The target was cystatin-B from Haplochromini, a member of a family of cysteine protease inhibitors, and the sequence used may be a single domain of it. The binder was a minibinder of 82 residues that folded into three helices. All structures, and all effects on binding, were calculated from models, and none has been tested at the bench.

Target sequence: MDAIKCGGFSKVKDADEEIQTICDERKKRNEAYAVFKAVQYKSQVVQGINYDIKVHVGGSSYLHLRVWKKLPCYGGEAVVTGVEDHHDKDPIQPF

Starting binder sequence: SNYSEKEVERRLKYNVKKLLRLIDYILNPEKEKFDLKEIKKDLNDLIEFRIYLKDVIKHVDFGRSKYKFYYRVIELVIENLQ

In silico complex, binder last:
């Protein structure tokens, strides 16, 4: 059995309602952003999932968030572990 | 569909043990203690459980986001090992 991708990030996917909920529950949503829309993400399996999320915050401005969502058996909380400011042409990169 | 929460939780608890072993294998494949036959069996069992869990999520509203998140982690584990 050959592992397809051991511990690596998935390919980029369009954000869905679940990813948007994760973004809305973060401390960064307490900043006064008029727009905070998840558009794309990558996933990496750990004891839960590490997400790299591209978030539109208005005009050509984006944030790249790293969030660790813990498995429920480990508590289940989501923790922001990184934030970067970006423009719309910057691809999501694992860090 | 006729799912009891108690039965879903029992099956979930059982399959989470397999999920955690597969995650450990993905993250630490160099451990000498992994039996590849058991890993393949656990993967096959998890693929079947994914189908069950998806049907549970579609047909009953337990009001719990944890089943959807376990489903997403299971999908990612299967993707990594297939």
């Amino acid at each position: 059995m050959d592992a397809i991708k051991c511990g690596g990030f998935s390919k980029v996917k369009d954000a869905d309602e679940e990813i948007q909920t994760i973004c809305d529950e973060r401390k960064k949503r307490n900043e006064a952003y008029a727009v905070f829309k998840a558009v794309q993400y990558k996933s990496q399996v750990v004891q839960g999932i590490n997400y790299d999320i591209k978030v539109h915050v208005g005009g050509s401005s984006y944030l790249h968030l790293r969030v660790w969502k813990k498995l429920p058996c480990y508590g289940g909380e989501a923790v922001v572990t990184g934030v970067e400011d970006h423009h719309d042409k910057d691809p999501i990169q694992p860090f | 569909s006729n799912y009891s929460e108690k039965e879903v939780e029992r099956r979930l608890k059982y399959n989470v043990k397999k999920l955690l072993r597969l995650i450990d294998y993905i993250l630490n494949p160099e451990k000498e203690k992994f039996d590849l036959k058991e890993i393949k069996k656990d993967l096959n069992d998890l693929i079947e459980f994914r189908i069950y869990l998806k049907d549970v999520i579609k047909h009953v509203d337990f009001g719990r986001s944890k089943y959807k998140f376990y489903y997403r982690v299971i999908e990612l584990v299967i993707e990594n090992l297939q």

In its modelled pose the starting design lay against the target mainly through its first and third helices. From helix 1, Ile23, Ile26 and Leu27 covered Val45 and Val46 of the target. From helix 3, Phe69 rested on Gly48, Ile49, Lys69 and Leu71 of the target, with Val73 and Leu76 beside it on the same apolar patch. Lys66 and Tyr70 reached the target loop at Leu71 and Pro72, where the Tyr70 side chain also hydrogen-bonded to the backbone of Cys73. Arg72 formed a salt bridge with the target's Glu18. This design served as the first template, and each mutant was compared with the template current at the time.

The first mutant combined two loop changes, Glu30 to Lys and Val60 to Thr. Computed binding was essentially unchanged, and the template was kept. Neither position had a steady contact with the target before or after the changes, which is consistent with so small an effect, even though one change reversed a charge.

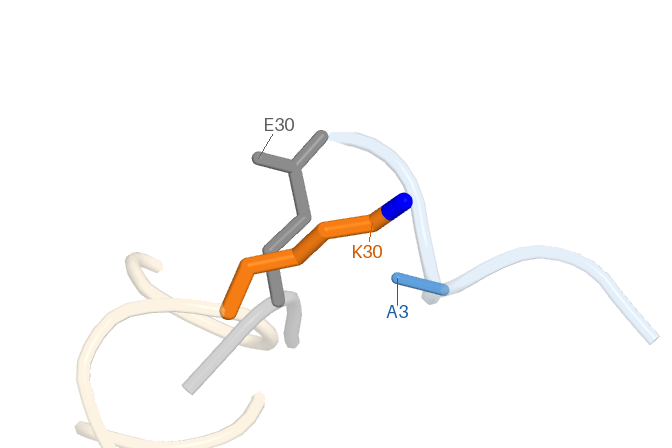
Glu30 to Lys in the binder, with the old side chain in gray, the new one in orange and the target's Ala3 in blue. Throughout, dashed lines are the polar contacts of just the one model drawn; only those that persist from model to model count as bonds in the text.

The second mutant carried Glu48 to Asp in helix 2 and Val77 to Ala in helix 3. Predicted affinity rose plainly, and this mutant became the template. Residue 48 did not touch the target in either form, and residue 77 made only marginal contact with the target's Val45 throughout. The smaller alanine may have eased the fit of helix 3, but the two changes were not separated. Nearby, Leu76 gave up its contact with Ile49 and was now modelled against Ser10, Ser43, Gln44 and Val45 of the target.

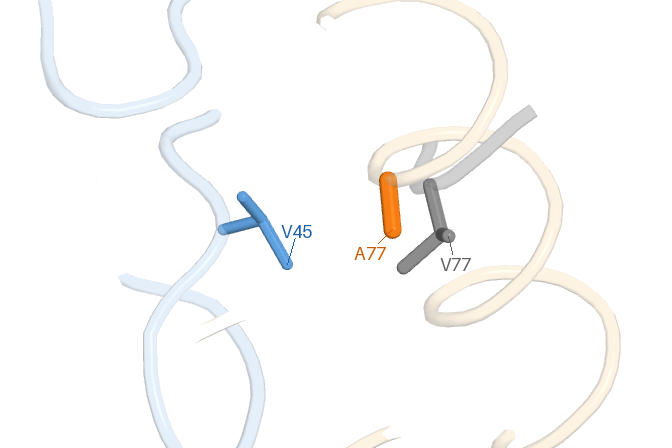
Val77 to Ala in the binder, beside Val45 of the target.

Next came a mutant with Leu20 to Ile in helix 1 and Tyr70 to Phe in helix 3. It was predicted to weaken binding severely, and the template stayed. In the template, Leu20 lay against the target's Tyr74, while Tyr70 covered Leu71 and Pro72 and hydrogen-bonded to the backbone of Cys73. The mutant had no reliably modelled placement on the target. Phenylalanine lacks the hydroxyl needed for that hydrogen bond, which may have contributed, though the share of each change is unknown.

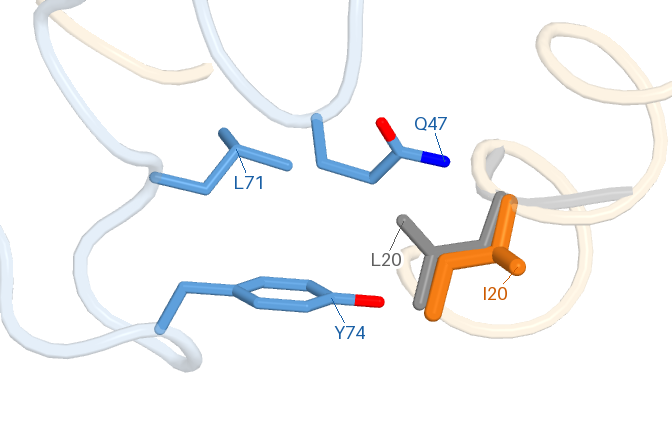
Leu20 to Ile in the binder, laid onto the earlier design's pose, near Gln47, Leu71 and Tyr74 of the target.

The following mutant paired two helix 3 changes, Leu76 to Trp and Asn80 to Ile. Computed binding went down sharply, so the template was retained. Leu76 had sat among Ser10, Ser43, Gln44 and Val45 of the target, and the Asn80 side chain had hydrogen-bonded to the backbone of Gly8. No dependable pose was found for the mutant. Tryptophan is much bulkier than leucine, and isoleucine cannot make asparagine's hydrogen bond; either loss of fit could have mattered.

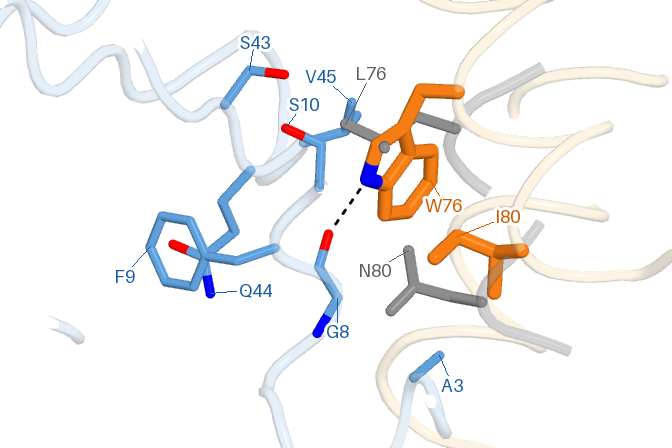
Leu76 to Trp and Asn80 to Ile in the binder, near Gly8, Ser10, Ser43, Gln44 and Val45 of the target.

Ile23 to Leu in helix 1 was then combined with Phe69 to Met in helix 3. The pair was expected to hurt binding, by a clear margin, and was not carried forward. Residue 23 exchanged its contacts with the target's Val45 and Val46 for one with Gln47. Met69 kept Gly48, Ile49 and Lys69 but touched Pro72 in place of Leu71. Ile26 also lost Val45, so the apolar contact from helix 1 appeared thinner, a likely part of the cost.

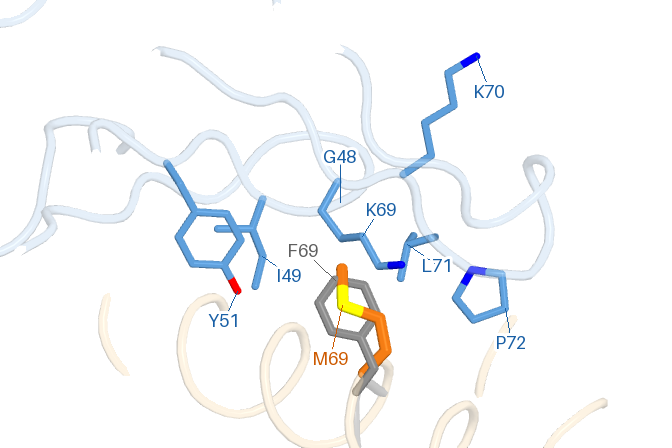
Phe69 to Met in the binder, surrounded by Gly48, Ile49, Lys69, Leu71 and Pro72 of the target.

In the next mutant, both changes fell in helix 3: Lys66 to Tyr and Val73 to Arg. Predicted affinity fell steeply, leaving the template in place. Lys66 had lain along the target's Pro72, and Val73 had nestled against Gly48, Ile49 and Leu71. The mutant's position on the target could not be modelled with confidence. A long, charged arginine probably suited that apolar setting poorly, although the effect of Tyr66 was not isolated.

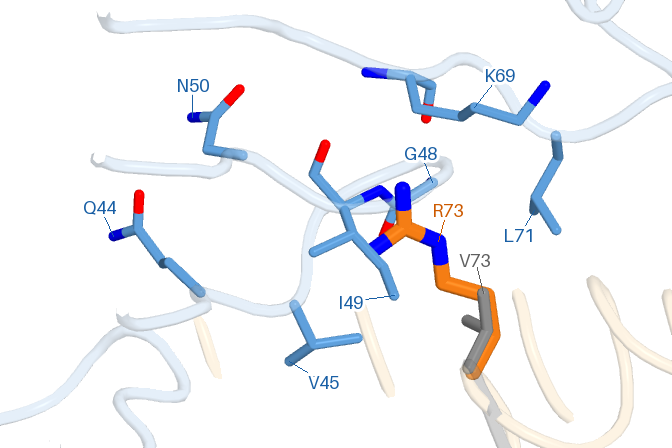
Val73 to Arg in the binder, laid onto the earlier design's pose, near Gly48, Ile49 and Leu71 of the target.

Position 73 was changed again, this time Val73 to Asp, together with Leu27 to Arg in helix 1. This mutant too was predicted to bind far more weakly, and it was set aside. Arg27 kept contact with the target's Val46 but lost Gly7, while Asp73 still touched Gly48, Ile49 and Leu71. The contacts at 73 therefore survived in name; the likelier problem was the placing of charge against apolar neighbors, at one position or both.

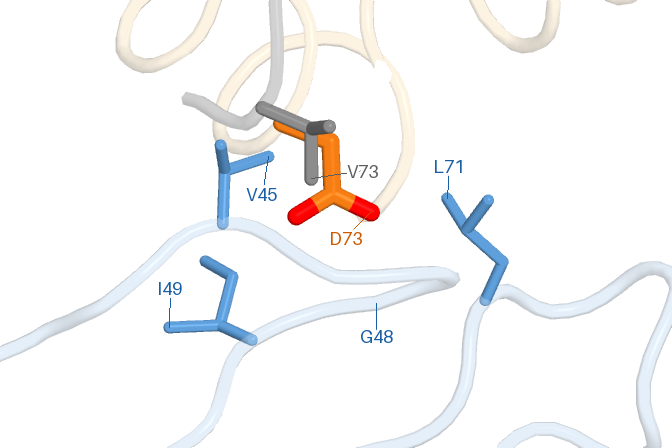
Val73 to Asp in the binder, facing Gly48, Ile49 and Leu71 of the target.

Another mutant carried Tyr70 to His and Ala77 to Gly, both in helix 3. Computed binding dropped by a large amount, and the template did not change. Tyr70 had supplied the contacts with Leu71 and Pro72 and the hydrogen bond to the backbone of Cys73, whereas Ala77 had scarcely met Val45. No trustworthy pose remained for the mutant. Histidine is smaller and more polar than tyrosine, and glycine tends to loosen a helix, so either change may have been responsible.

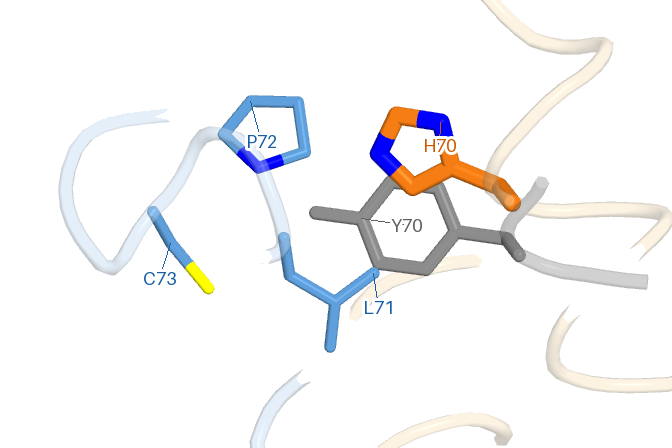
Tyr70 to His in the binder, near Leu71, Pro72 and Cys73 of the target.

Leu27 to Val in helix 1 was tried with Leu76 to Phe in helix 3. The combination was expected to hurt binding badly, and the template was kept. Phe76 held the same four target neighbors as leucine had: Ser10, Ser43, Gln44 and Val45. Val27, by contrast, lost Gly7 and Val46 and kept only a slight contact with Val45. The shorter side chain at 27 may account for part of the fall, but the larger ring at 76 cannot be excluded.

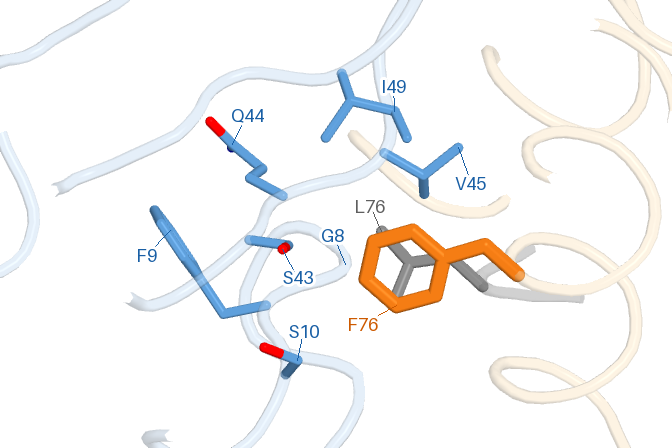
Leu76 to Phe in the binder, among Ser10, Ser43, Gln44 and Val45 of the target.

Two tyrosines were introduced next, Phe69 to Tyr and Leu76 to Tyr. The mutant was predicted to weaken binding, plainly though not drastically, and was not adopted. Tyr69 gained side-chain hydrogen bonds to the backbone of the target's Ile49 and Lys69 but lost Gly48. Tyr76 kept Ser43 and Val45, lost Ser10 and Gln44, and picked up Ile49. The new hydrogen bonds evidently did not compensate in the model, perhaps because polar hydroxyls had entered largely apolar contacts.

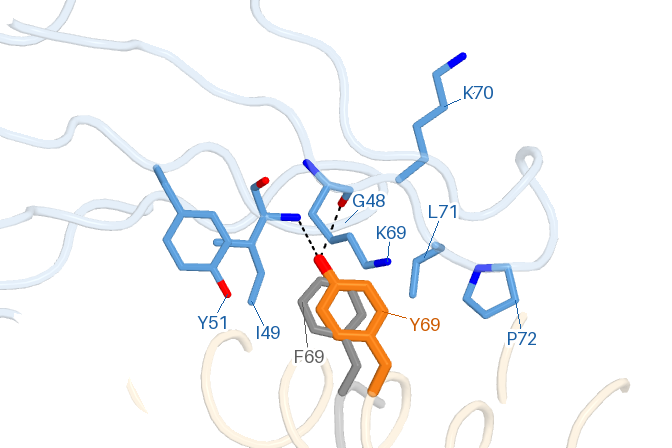
Phe69 to Tyr in the binder, near Gly48, Ile49, Lys69 and Leu71 of the target.

The neighboring aromatic residues were then altered together, Phe69 to His and Tyr70 to Phe. Predicted affinity fell by a wide margin, and the template stood. Phe69 had covered Gly48, Ile49, Lys69 and Leu71 of the target, and Tyr70 had joined Leu71 and Pro72 to the Cys73 backbone. The model gave no firm placement for the mutant. A more polar ring at 69 and a missing hydroxyl at 70 are both plausible causes.

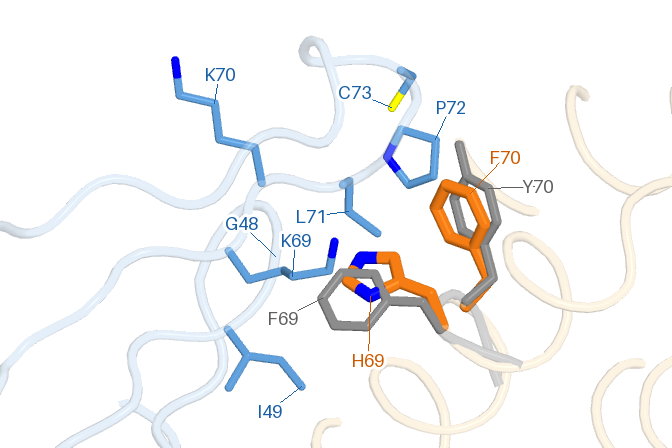
Phe69 to His and Tyr70 to Phe in the binder, laid onto the earlier design's pose, near Ile49, Leu71, Pro72 and Cys73 of the target.

A further mutant contained Leu27 to Phe in helix 1 and Arg72 to Lys in helix 3. Computed binding barely moved, and the template was retained. Phe27 kept Gly7 and Val46 of the target and added Gln44 and Val45. Lys72 preserved both the salt bridge with Glu18 and the contact with Ile49, as expected from a side chain of the same charge. Against these, Ile26 lost Val45 and Leu76 lost Gln44 while gaining Ile49.

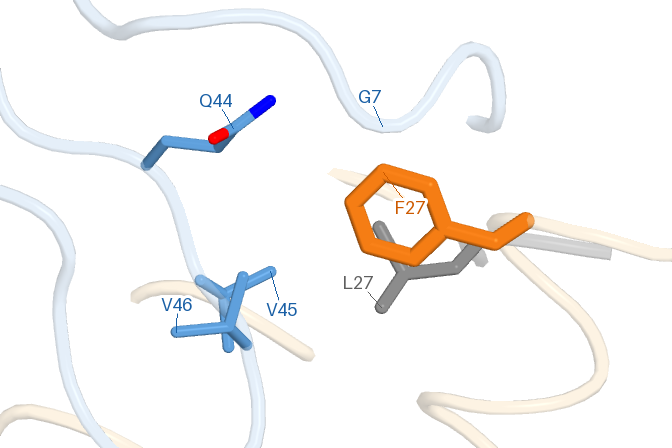
Leu27 to Phe in the binder, near Gly7, Gln44, Val45 and Val46 of the target.

Arg72 was next changed to Asn, alongside Tyr70 to Phe. The mutant was predicted to bind much less well and was not carried forward. Here the pose was still resolved: Phe70 stayed on Leu71 and Pro72 but lost the hydrogen bond to the Cys73 backbone. Asn72 replaced the salt bridge to Glu18 with a hydrogen bond and let go of Ile49. The loss of polar and charged interactions at the two positions offers a reasonable, if undivided, explanation.

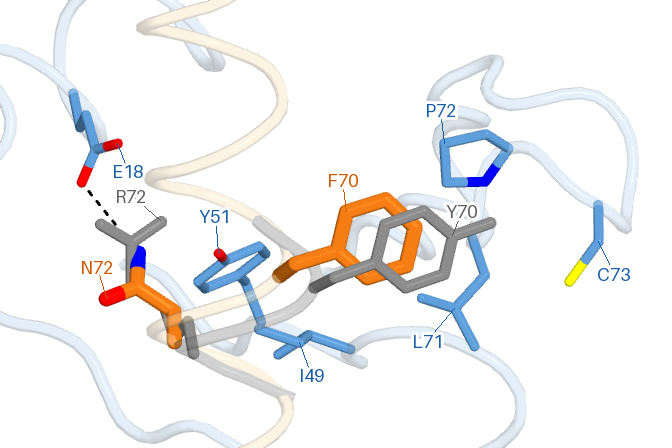
Tyr70 to Phe and Arg72 to Asn in the binder, near Glu18, Ile49, Leu71, Pro72 and Cys73 of the target.

Ile23 to Leu and Leu76 to Phe were combined in the next mutant. Computed binding went down heavily, and the template remained. Ile23 had rested on Val45 and Val46 of the target, and Leu76 on Ser10, Ser43, Gln44 and Val45. With both changed, the model no longer settled on a credible pose. Both replacements were still apolar, so altered shape and size are the likelier causes, without a clear division between them.

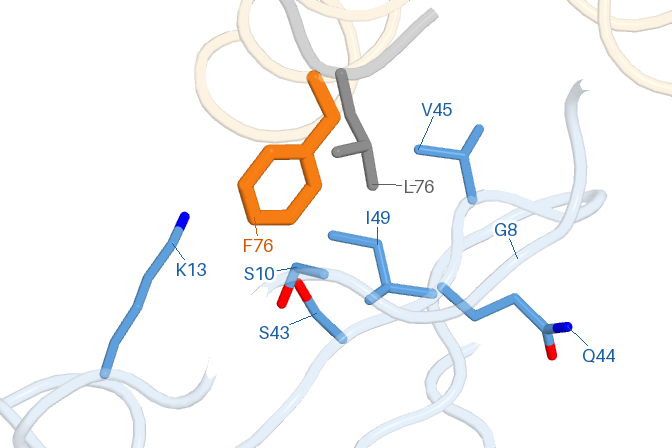
Leu76 to Phe in the binder, near Ser10, Ser43, Gln44 and Val45 of the target.

Lys66 to Met was tested with Tyr70 to Phe. This was expected to be strongly damaging, and the template was unchanged. In the template both residues met the target's Pro72, and Tyr70 also held Leu71 and the backbone of Cys73. The mutant lacked a dependable modelled pose. Removing a charge at 66 and a hydroxyl at 70 left this end of the helix less polar, which may have mattered.

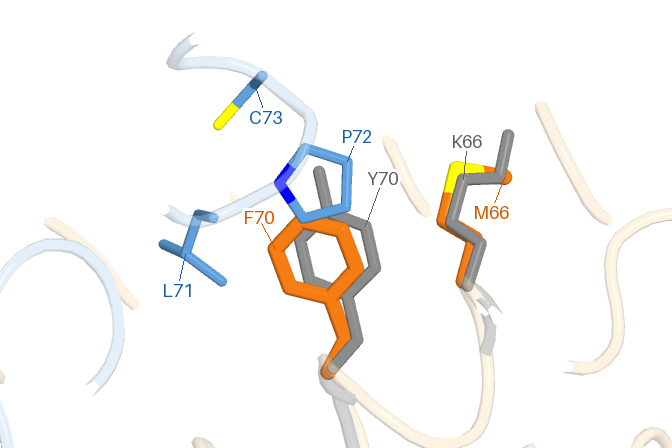
Lys66 to Met and Tyr70 to Phe in the binder, laid onto the earlier design's pose, near Leu71, Pro72 and Cys73 of the target.

The next mutant joined Tyr70 to Gln with Val73 to Pro. Predicted affinity collapsed, and the template was kept. The original residues had between them covered Gly48, Ile49, Leu71 and Pro72 and hydrogen-bonded to the Cys73 backbone. No reliable arrangement was recovered for the mutant. Proline commonly disrupts helices, and glutamine has no aromatic ring, so both changes were plausible contributors.

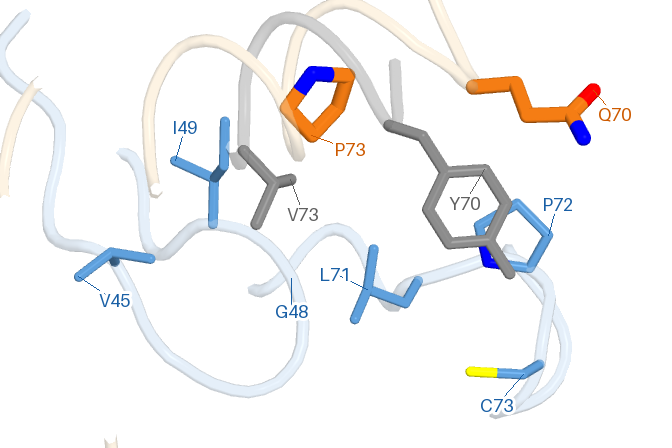
Tyr70 to Gln and Val73 to Pro in the binder, laid onto the earlier design's pose, near Ile49, Leu71, Pro72 and Cys73 of the target.

Ser65 to Gly and Glu75 to Asp, both in helix 3, followed. The pair was predicted to strengthen binding, by a plain margin, and the mutant became the new template. Neither residue touched the target steadily before or after, so the contacts do not explain the gain, nor do they show which change produced it.

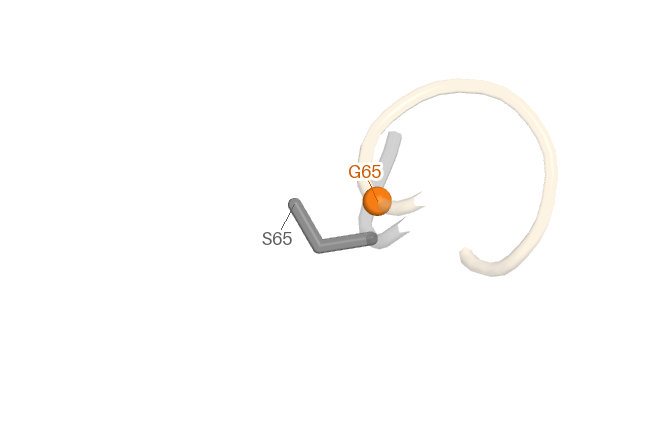
Ser65 to Gly in the binder, with no target residue close enough to be drawn.

On this template, Tyr25 to Leu in helix 1 was combined with Asn80 to Phe in helix 3. Computed binding went down clearly, and the template stayed. Leu25 kept the target's Met1 but lost Ile4. Phe80 spread over Ala3, Cys6, Gly8, Phe9 and Val45, yet gave up the side-chain hydrogen bond to the Gly8 backbone, while Leu76 lost Ser10 and Gln44. The wider contact of Phe80 thus did not offset the other losses in the model.

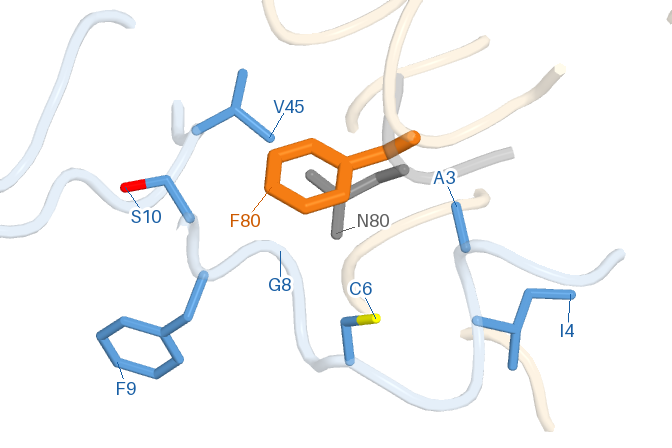
Asn80 to Phe in the binder, near Ala3, Cys6, Gly8, Phe9 and Val45 of the target.

Tyr25 was also changed to Phe, together with Leu76 to Phe. The mutant was expected to hurt binding, again to a plain degree, and was not adopted. Phe25 no longer held Met1 or Ile4 steadily. Phe76 kept all of leucine's target neighbors and added Phe9, and Leu20 gained Gln47. The lost contacts at 25 may explain the decline, though the bulkier ring at 76 may also have contributed.

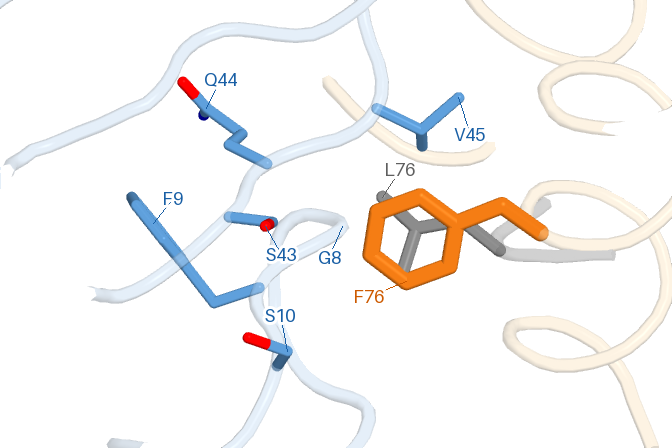
Leu76 to Phe in the binder, near Phe9, Ser10, Ser43, Gln44 and Val45 of the target.

The best design overall was therefore the mutant that had added Ser65 to Gly and Glu75 to Asp to the earlier Glu48 to Asp and Val77 to Ala. Its predicted affinity was far above that of the starting design, and its interface was modelled with confidence.

Best binder sequence: SNYSEKEVERRLKYNVKKLLRLIDYILNPEKEKFDLKEIKKDLNDLIDFRIYLKDVIKHVDFGRGKYKFYYRVIDLAIENLQ

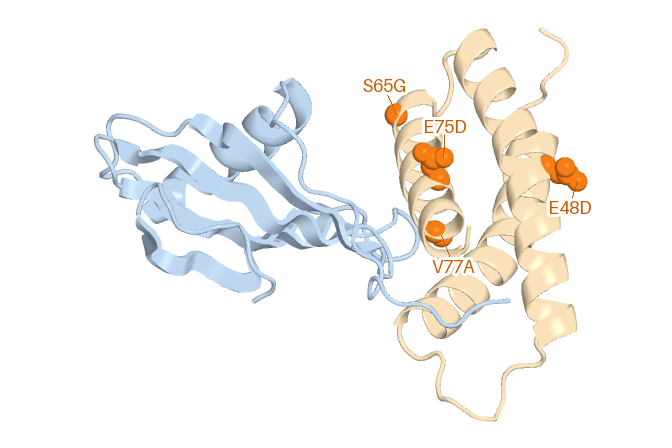
The whole final complex, with the target in pale blue, the binder in pale orange and the side chains that differ from the start as orange spheres.

Taken together, the predictions favored a binder that met this target with a largely apolar face, edged by a few specific polar contacts. At the center, Phe69 and Val73 lay against Ile49 and Leu71 of the target. Methionine, tyrosine and histidine at 69 all appeared in weaker mutants, as did arginine, aspartate and proline at 73, which supports keeping a phenylalanine and a small apolar side chain there. Leucine was the best residue tried at 76; tryptophan, tyrosine and phenylalanine never accompanied a gain. In helix 1, Ile23 suited Val45 and Val46, and position 27 appeared to accept leucine or phenylalanine, but its valine and arginine mutants fared badly.

Among the polar contacts, Tyr70 stood out: every mutant that altered it was predicted to be much weaker, so both its ring and its hydroxyl seem worth keeping. Position 72 favored a positive charge facing Glu18, with lysine apparently able to replace arginine. Lys66, Tyr25 and Asn80 were also best left as they were. All these lessons rest on paired changes, so the weight of any single position remains uncertain. The predicted gains came from mutants with small changes at positions that touched the target little or not at all, which makes such sites reasonable places to explore, while charge, excess bulk or helix-breaking residues in the central contact are best avoided.